# Mutating a nanobody against SdhE

The target is the FAD assembly factor SdhE from an unclassified Leptolyngbya.

Target sequence: MVTLELELHRWLTTVLRNNPTKVDIDDCLDLLGKLSQSEKQAFWIWLTQHDPNLKQWLTQQGQQRRAA

Starting nanobody, numbered sequentially along the chain: EVQLQESGGGLVQAGGSLRLSCAASGSISGARFMGWYRQAPGKQREVVAVIFKNGSILYVDSVKGRFTISRDNAKNTVYLQMNSLKPEDTAVYYCNVTFGSGGRGDEWGKGTLVTVSS

Co-folded model of the target and the binder:
């Protein structure tokens, strides 16, 4: 079923919409890491089409956490 | 290392109910989130339900209104109440507990089989 992308996007935007804490951001990144390879690919493709700013922001957050 | 053991799976008729339990060998009160994932034969694992430390909950759309995730920190246990079961819910259900980057990472159970007959 394709609806995972919609539910995940709704949850992410709810958690991240107003000055998210570092813990909020880490929880989001950790949850994304629990997705299967196919779930991740489907979500990133979907996000590129429907919310590219969030995709870019999440990518930057993941890079920053890895560099820290 | 926390070890997880799922229980409560089995064979059930469509429309029936099952309650899955995930017992942890240690405290889960420090977990950032925990949840249930399932893998049907020939498919990749998919997320089913996740409960976060702050109490927020995520469900995949196909189970909303039918499944309820909960936790009992005193018993170090995570539950999945599954109602109105459908044959499409047939899968091995896995429990995961995630402690975050500052904790001990995450742990997975070995899985419990749920079979829903039509």
């Amino acid at each position: 079923m394709v609806t995972l992308e919609l539910e995940l996007h709704r949850w992410l935007t709810t958690v991240l919409r107003n000055n998210p804490t570092k813990v909020d951001i880490d929880d989001c990144l950790d949850l994304l890491g629990k997705l299967s390879q196919s779930e991740k690919q489907a979500f990133w493709i979907w996000l590129t089409q429907h919310d590219p700013n969030l995709k870019q922001w999440l990518t930057q957050q993941g890079q920053q956490r890895r560099a820290a | 290392e926390v070890q997880l053991q799922e229980s409560g799976g089995g064979l059930v008729q469509a429309g029936g109910s099952l309650r899955l339990s995930c017992a942890a060998s240690g405290s889960i009160s420090g977990a950032r989130f925990m949840g249930w994932y399932r893998q049907a034969p020939g498919k990749q694992r998919e997320v089913v339900a996740v409960i976060f430390k702050n109490g927020s909950i995520l469900y995949v759309d196909s189970v909303k209104g039918r499944f309820t995730i909960s936790r009992d920190n005193a018993k170090n246990t995570v539950y999945l109440q599954m109602n109105s079961l459908k044959p499409e819910d047939t899968a091995v259900y896995y429990c995961n507990v995630t402690f975050g980057s500052g904790g001990r990472g995450d742990e997975w159970g070995k899985g419990t089989l749920v079979t829903v007959s039509s």

All structures and effects on binding described here are computed, not measured.

## 1. Phe33 to Lys

Changing the nanobody's Phe33 to Lys, in CDR1, is predicted to be very damaging. The phenylalanine ring lies against the target's Asp30, Leu31 and Lys34. The variant cannot be placed reliably, but lysine presumably covers Leu31 poorly and brings an unwelcome positive charge near Lys34. The starting design remains the parent sequence.

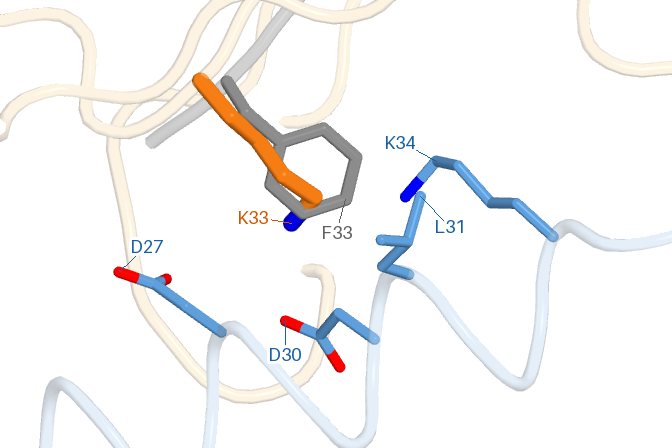
Binder Phe33 to Lys, with the old side chain in gray, the new one in orange, and target Asp27, Asp30, Leu31 and Lys34 in blue. The close-ups each come from a single predicted structure, whose polar contacts are dashed; the text counts only contacts that most of the models share.

## 2. Asp106 to Val

Predicted affinity is far lower with Asp106 to Val, in CDR3. The aspartate forms a salt bridge with target Lys34, which is also surrounded by binder Phe33, Tyr37, Asn96, Thr98 and Trp108. No dependable complex emerges for valine, which would probably leave that enclosed lysine without a countercharge.

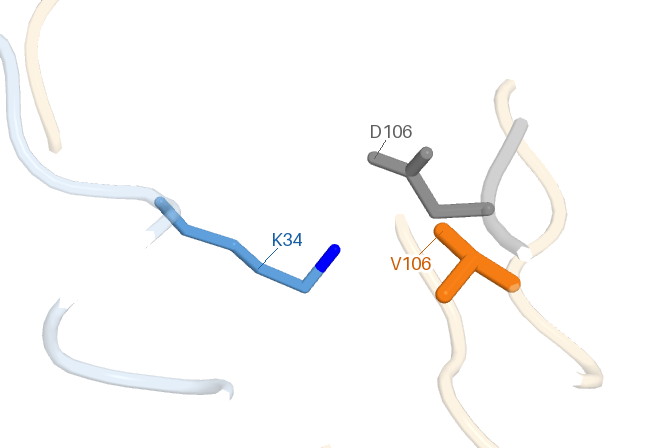
Binder Asp106 to Val beside target Lys34.

## 3. Asn54 to Arg

With Asn54 to Arg, in CDR2, the nanobody is predicted to bind more tightly. Asparagine has no consistent partner, whereas the longer, positive arginine forms a salt bridge with target Asp24. Binder Arg32 also gains a hydrogen bond to the backbone of target Asp26, although binder Val47 and Val50 lose some hydrophobic contact. The new charge pair plausibly outweighs those losses, and this variant becomes the parent sequence.

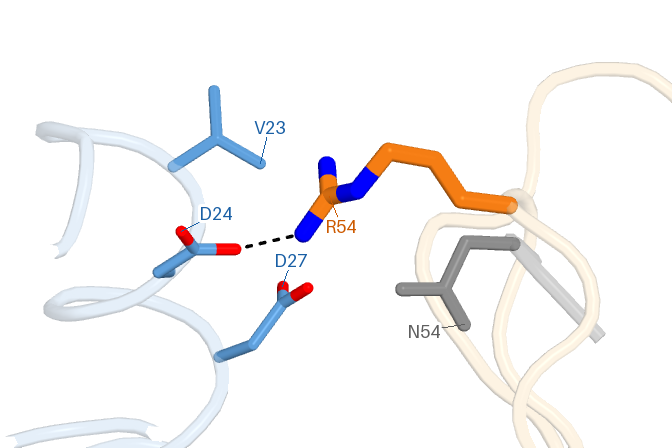
Binder Asn54 to Arg with target Val23, Asp24 and Asp27.

## 4. Arg54 to Asp

Reversing that charge, Arg54 to Asp, is predicted to be highly damaging. The bridge to target Asp24 disappears, and the aspartate finds no lasting contact of its own. Some packing returns elsewhere, but a short acidic side chain seems a poor match for this acidic stretch of the target. Arg54 stays.

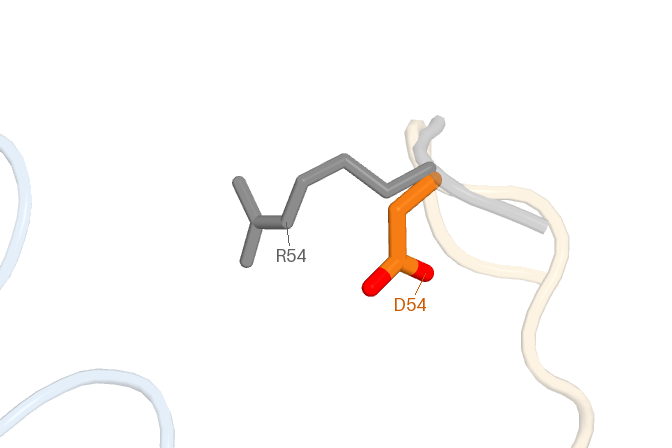
Binder Arg54 to Asp, with the old binder superposed on the new pose and no target residue near enough to draw.

## 5. Ser56 to Phe

The CDR2 variant Ser56 to Phe is predicted to bind more weakly than the parent sequence. Serine only grazes target Trp11, while phenylalanine rests against it. Meanwhile, binder Asp61 loses hydrogen bonds to the backbone of target Leu6 and Glu7. The bulky ring may gain its aromatic contact at the cost of shifting the surrounding interface.

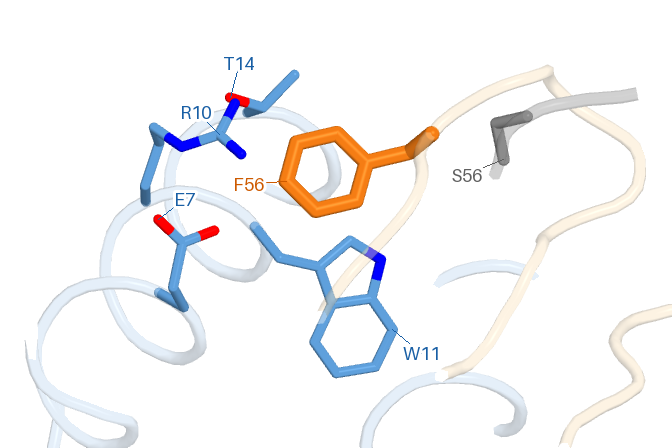
Binder Ser56 to Phe among target Glu7, Arg10, Trp11 and Thr14.

## 6. Phe52 to Leu

Phe52 to Leu, also in CDR2, lowers predicted affinity sharply. Phenylalanine spans target Trp11 and Asp27, but leucine keeps only Trp11, and binder Phe33 loses touch with Asp27 too. Hydrophobicity alone appears insufficient here; a flat ring may fit between these neighbours better than a branched side chain.

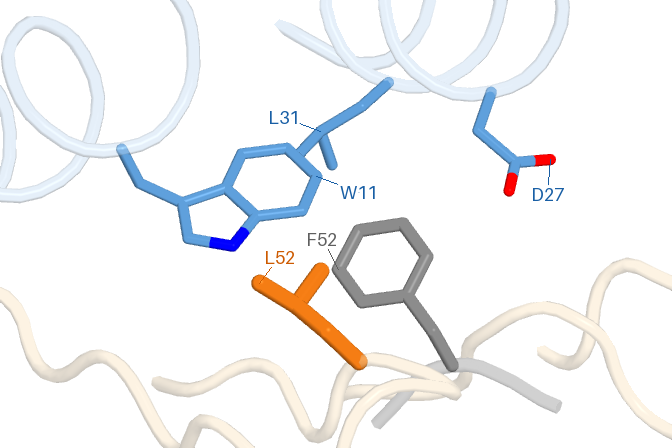
Binder Phe52 to Leu with target Trp11, Asp27 and Leu31.

## 7. Arg32 to Tyr

In CDR1, Arg32 to Tyr is predicted to be severely damaging. Although close to the target's like-charged Arg65, the arginine forms salt bridges with target Asp27 and Asp30 and hydrogen bonds to the Asp26 backbone. The variant's binding geometry is uncertain, but a neutral phenol cannot replace those charge pairs, which likely explains the loss.

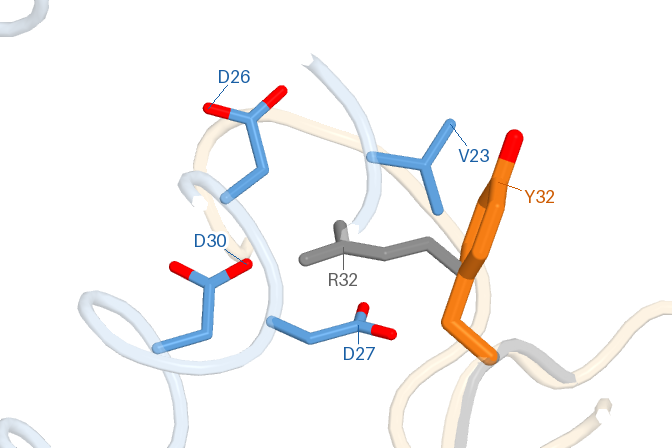
Binder Arg32 to Tyr, superposed on the parent's pose, with target Val23, Asp26, Asp27 and Asp30.

## 8. Arg32 to Asn

A smaller polar substitution, Arg32 to Asn, gives much lower predicted affinity as well. There is no trustworthy arrangement from which to read new contacts. Asparagine can donate hydrogen bonds, but it lacks the reach and charge with which arginine engages target Asp27 and Asp30, suggesting that polarity is not enough.

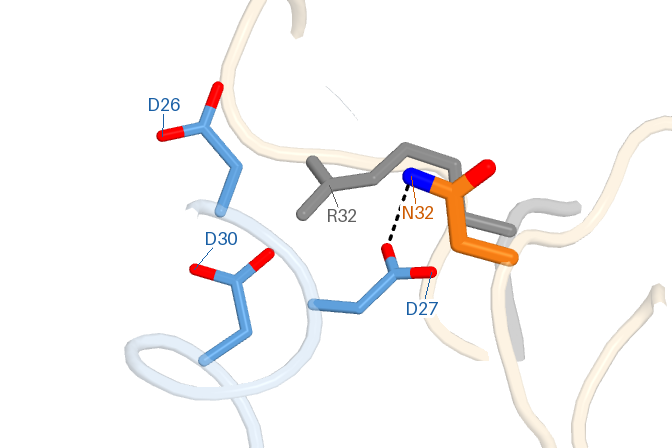
Binder Arg32 to Asn near target Asp26, Asp27 and Asp30.

## 9. Asp106 to Trp

The nanobody carrying Asp106 to Trp is predicted to bind far more weakly. The salt bridge to target Lys34 is lost, and the indole makes no persistent contact in exchange. Binder Val50 and Phe52 regain contact with target Leu31, without rescuing the variant. As with valine, the missing negative charge is the simplest explanation.

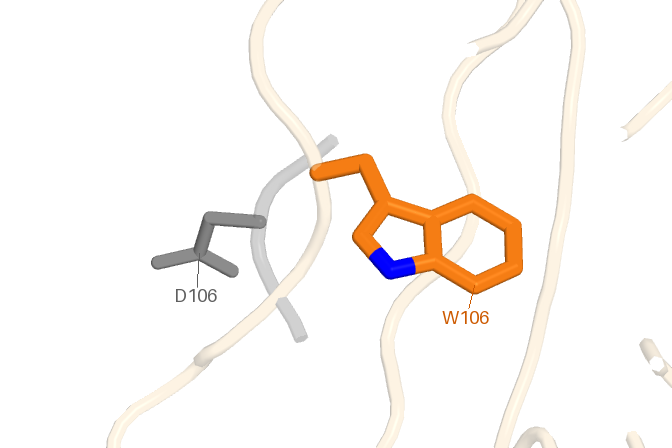
Binder Asp106 to Trp, with the old binder overlaid on the new pose and no target residue within drawing range.

## 10. Leu58 to His

Leu58 to His, in CDR2, is predicted to do substantial damage. Leucine sits against target Leu8 and Trp11, a hydrophobic patch on one face of a helix. The histidine variant has no well-defined placement; its polar, differently shaped ring is probably a poor cover for that patch.

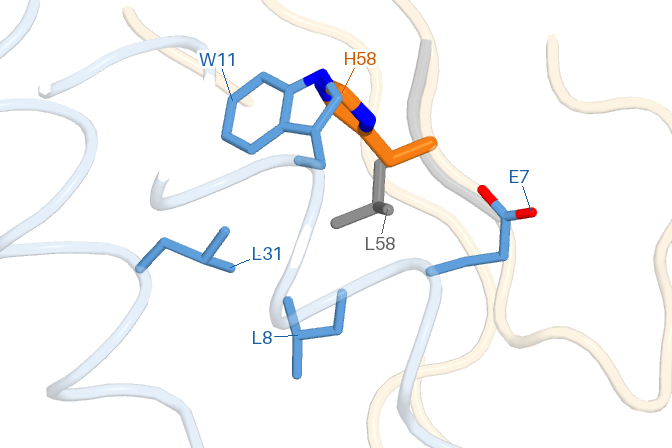
Binder Leu58 to His, overlaid on the parent's pose, with target Glu7, Leu8, Trp11 and Leu31.

## 11. Arg32 to Phe

Predicted affinity falls steeply with Arg32 to Phe. Here too the complex cannot be modelled with confidence. Phenylalanine offers target Asp27 and Asp30 neither a charge nor a side-chain hydrogen bond, and together with tyrosine it argues that aromatic bulk cannot stand in for arginine.

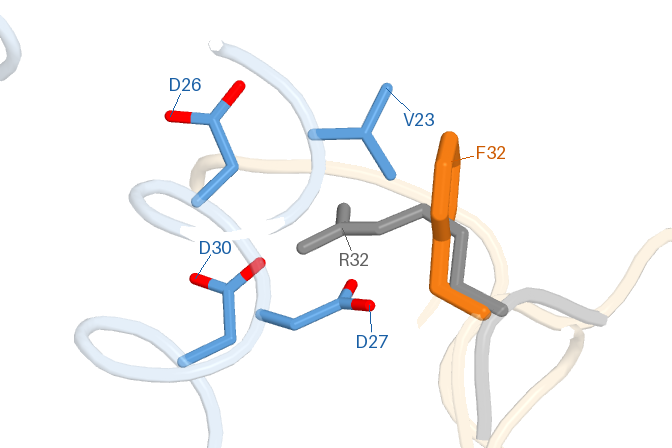
Binder Arg32 to Phe, placed in the parent's pose, with target Val23, Asp26, Asp27 and Asp30.

## 12. Phe52 to His

The mutation Phe52 to His is predicted to be strongly advantageous. Histidine keeps the contacts with target Trp11 and Asp27, adds Val15, and hydrogen bonds to Asp27. Binder Phe33 now reaches target Trp11 as well. The imidazole seems suited to this boundary between hydrophobic and acidic surfaces, offering the flat ring that leucine lacks and the hydrogen bond that phenylalanine cannot make. His52 joins Arg54 in the parent sequence.

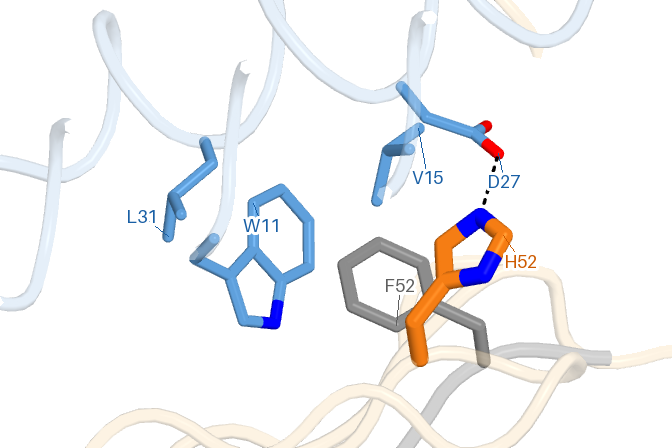
Binder Phe52 to His with target Trp11, Val15, Asp27 and Leu31.

## 13. Asp106 to Trp

On the new parent sequence, Asp106 to Trp again gives far lower predicted affinity. The aspartate still pairs with target Lys34, and this time its replacement leaves no reliable binding mode. His52 apparently does not make that salt bridge dispensable.

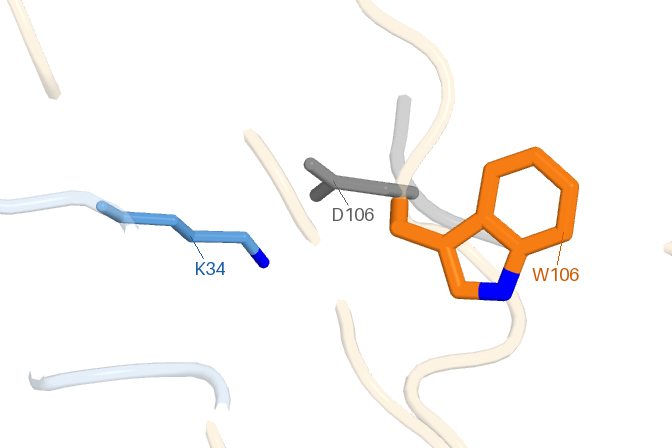
Binder Asp106 to Trp beside target Lys34.

## 14. Arg32 to Lys

Arg32 to Lys preserves the positive charge and is predicted to bind much more weakly. Lysine forms salt bridges with target Asp26, Asp27 and Asp30, but lacks arginine's hydrogen bond to the Asp26 backbone. Binder Val47 also loses contact with target Leu35. The broad, planar guanidinium group may matter beyond its charge, though these contacts do not fully explain so large a drop.

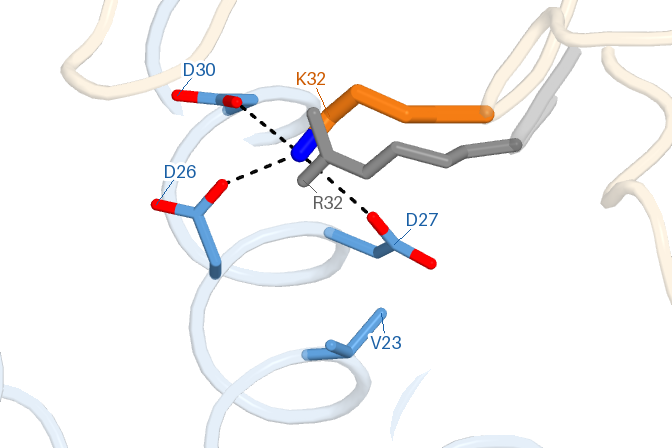
Binder Arg32 to Lys with target Val23, Asp26, Asp27 and Asp30.

## 15. Gly100 to Tyr

Gly100 to Tyr, in CDR3, is predicted to be tolerated, with essentially no change. Glycine has no regular target contact, and tyrosine merely brushes target Asp30. Binder Arg32 and Ser101 gain contact with target Val23, while Arg32 gives up its Asp26 hydrogen bond and Asp30 salt bridge. These changes may cancel, and they caution against blaming the lysine result on that hydrogen bond alone. The parent sequence keeps Gly100.

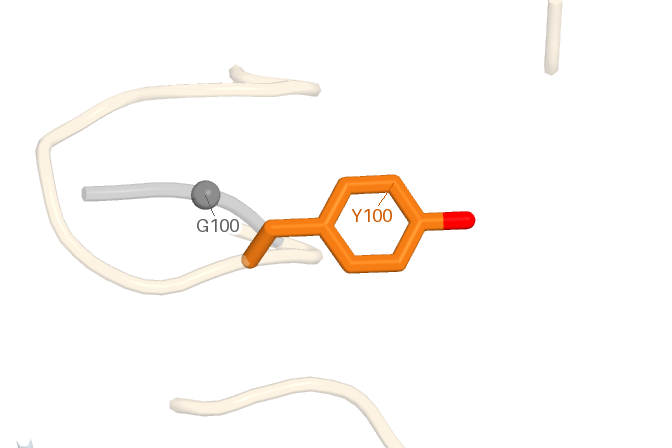
Binder Gly100 to Tyr, with no target residue close enough to show.

## 16. Leu58 to Val

Shortening Leu58 to Val is predicted to be very damaging. Valine touches the same target residues as leucine: Glu7, Leu8 and Trp11. Elsewhere, packing is lost between binder Val60 and target Leu4, and between binder Arg32 and target Asp26. The shorter, beta-branched side chain may fill the site less snugly, but its own contacts leave the size of the penalty unexplained.

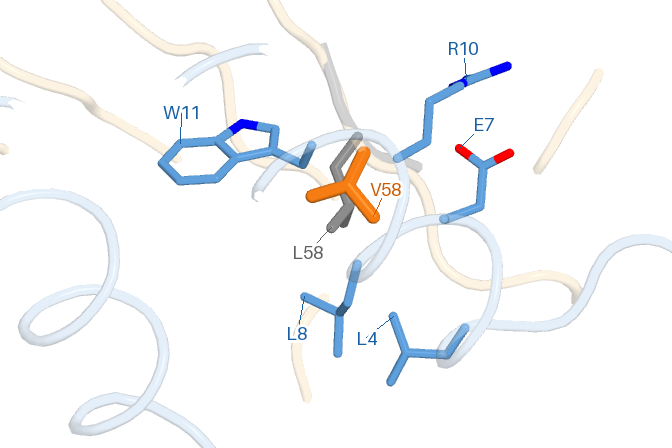
Binder Leu58 to Val with target Leu4, Glu7, Leu8, Arg10 and Trp11.

## The resulting design and what SdhE favors

The best design carries Asn54 to Arg and Phe52 to His. It is predicted to bind far more tightly than the starting nanobody, with a confidently modelled interface.

Final sequence: EVQLQESGGGLVQAGGSLRLSCAASGSISGARFMGWYRQAPGKQREVVAVIHKRGSILYVDSVKGRFTISRDNAKNTVYLQMNSLKPEDTAVYYCNVTFGSGGRGDEWGKGTLVTVSS

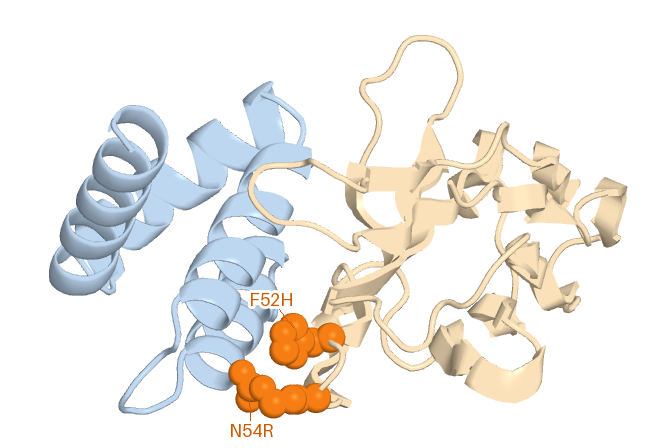
The whole final complex, with the target pale blue, the binder pale orange, and the mutated His52 and Arg54 side chains as orange spheres.

The predictions favor positive charge and hydrogen bond donors facing the target's acidic helix: binder Arg54 for Asp24, and binder Arg32 for Asp27 and Asp30. At position 32, even lysine is a poor substitute. Where that acidic surface meets target Trp11 and Val15, histidine is preferred at binder position 52, probably because it both packs and hydrogen bonds.

Against the hydrophobic surface of target Leu8, Trp11 and Leu31, the predictions favor keeping binder Phe33 and Leu58. Target Lys34 calls for the negative charge of binder Asp106. The nanobody framework also contributes, with Tyr37 and Trp108 flanking that lysine and Gln44, Val47 and Lys64 making further contacts, though these positions are untested.

The changes to avoid, on these predictions, are removing the charge at binder position 32 or 106, placing an acid at 54, making 33 or 58 polar, and substituting leucine at 52 or valine at 58. Added aromatic bulk offers no expected benefit either, being damaging at 56 and merely tolerated at 100.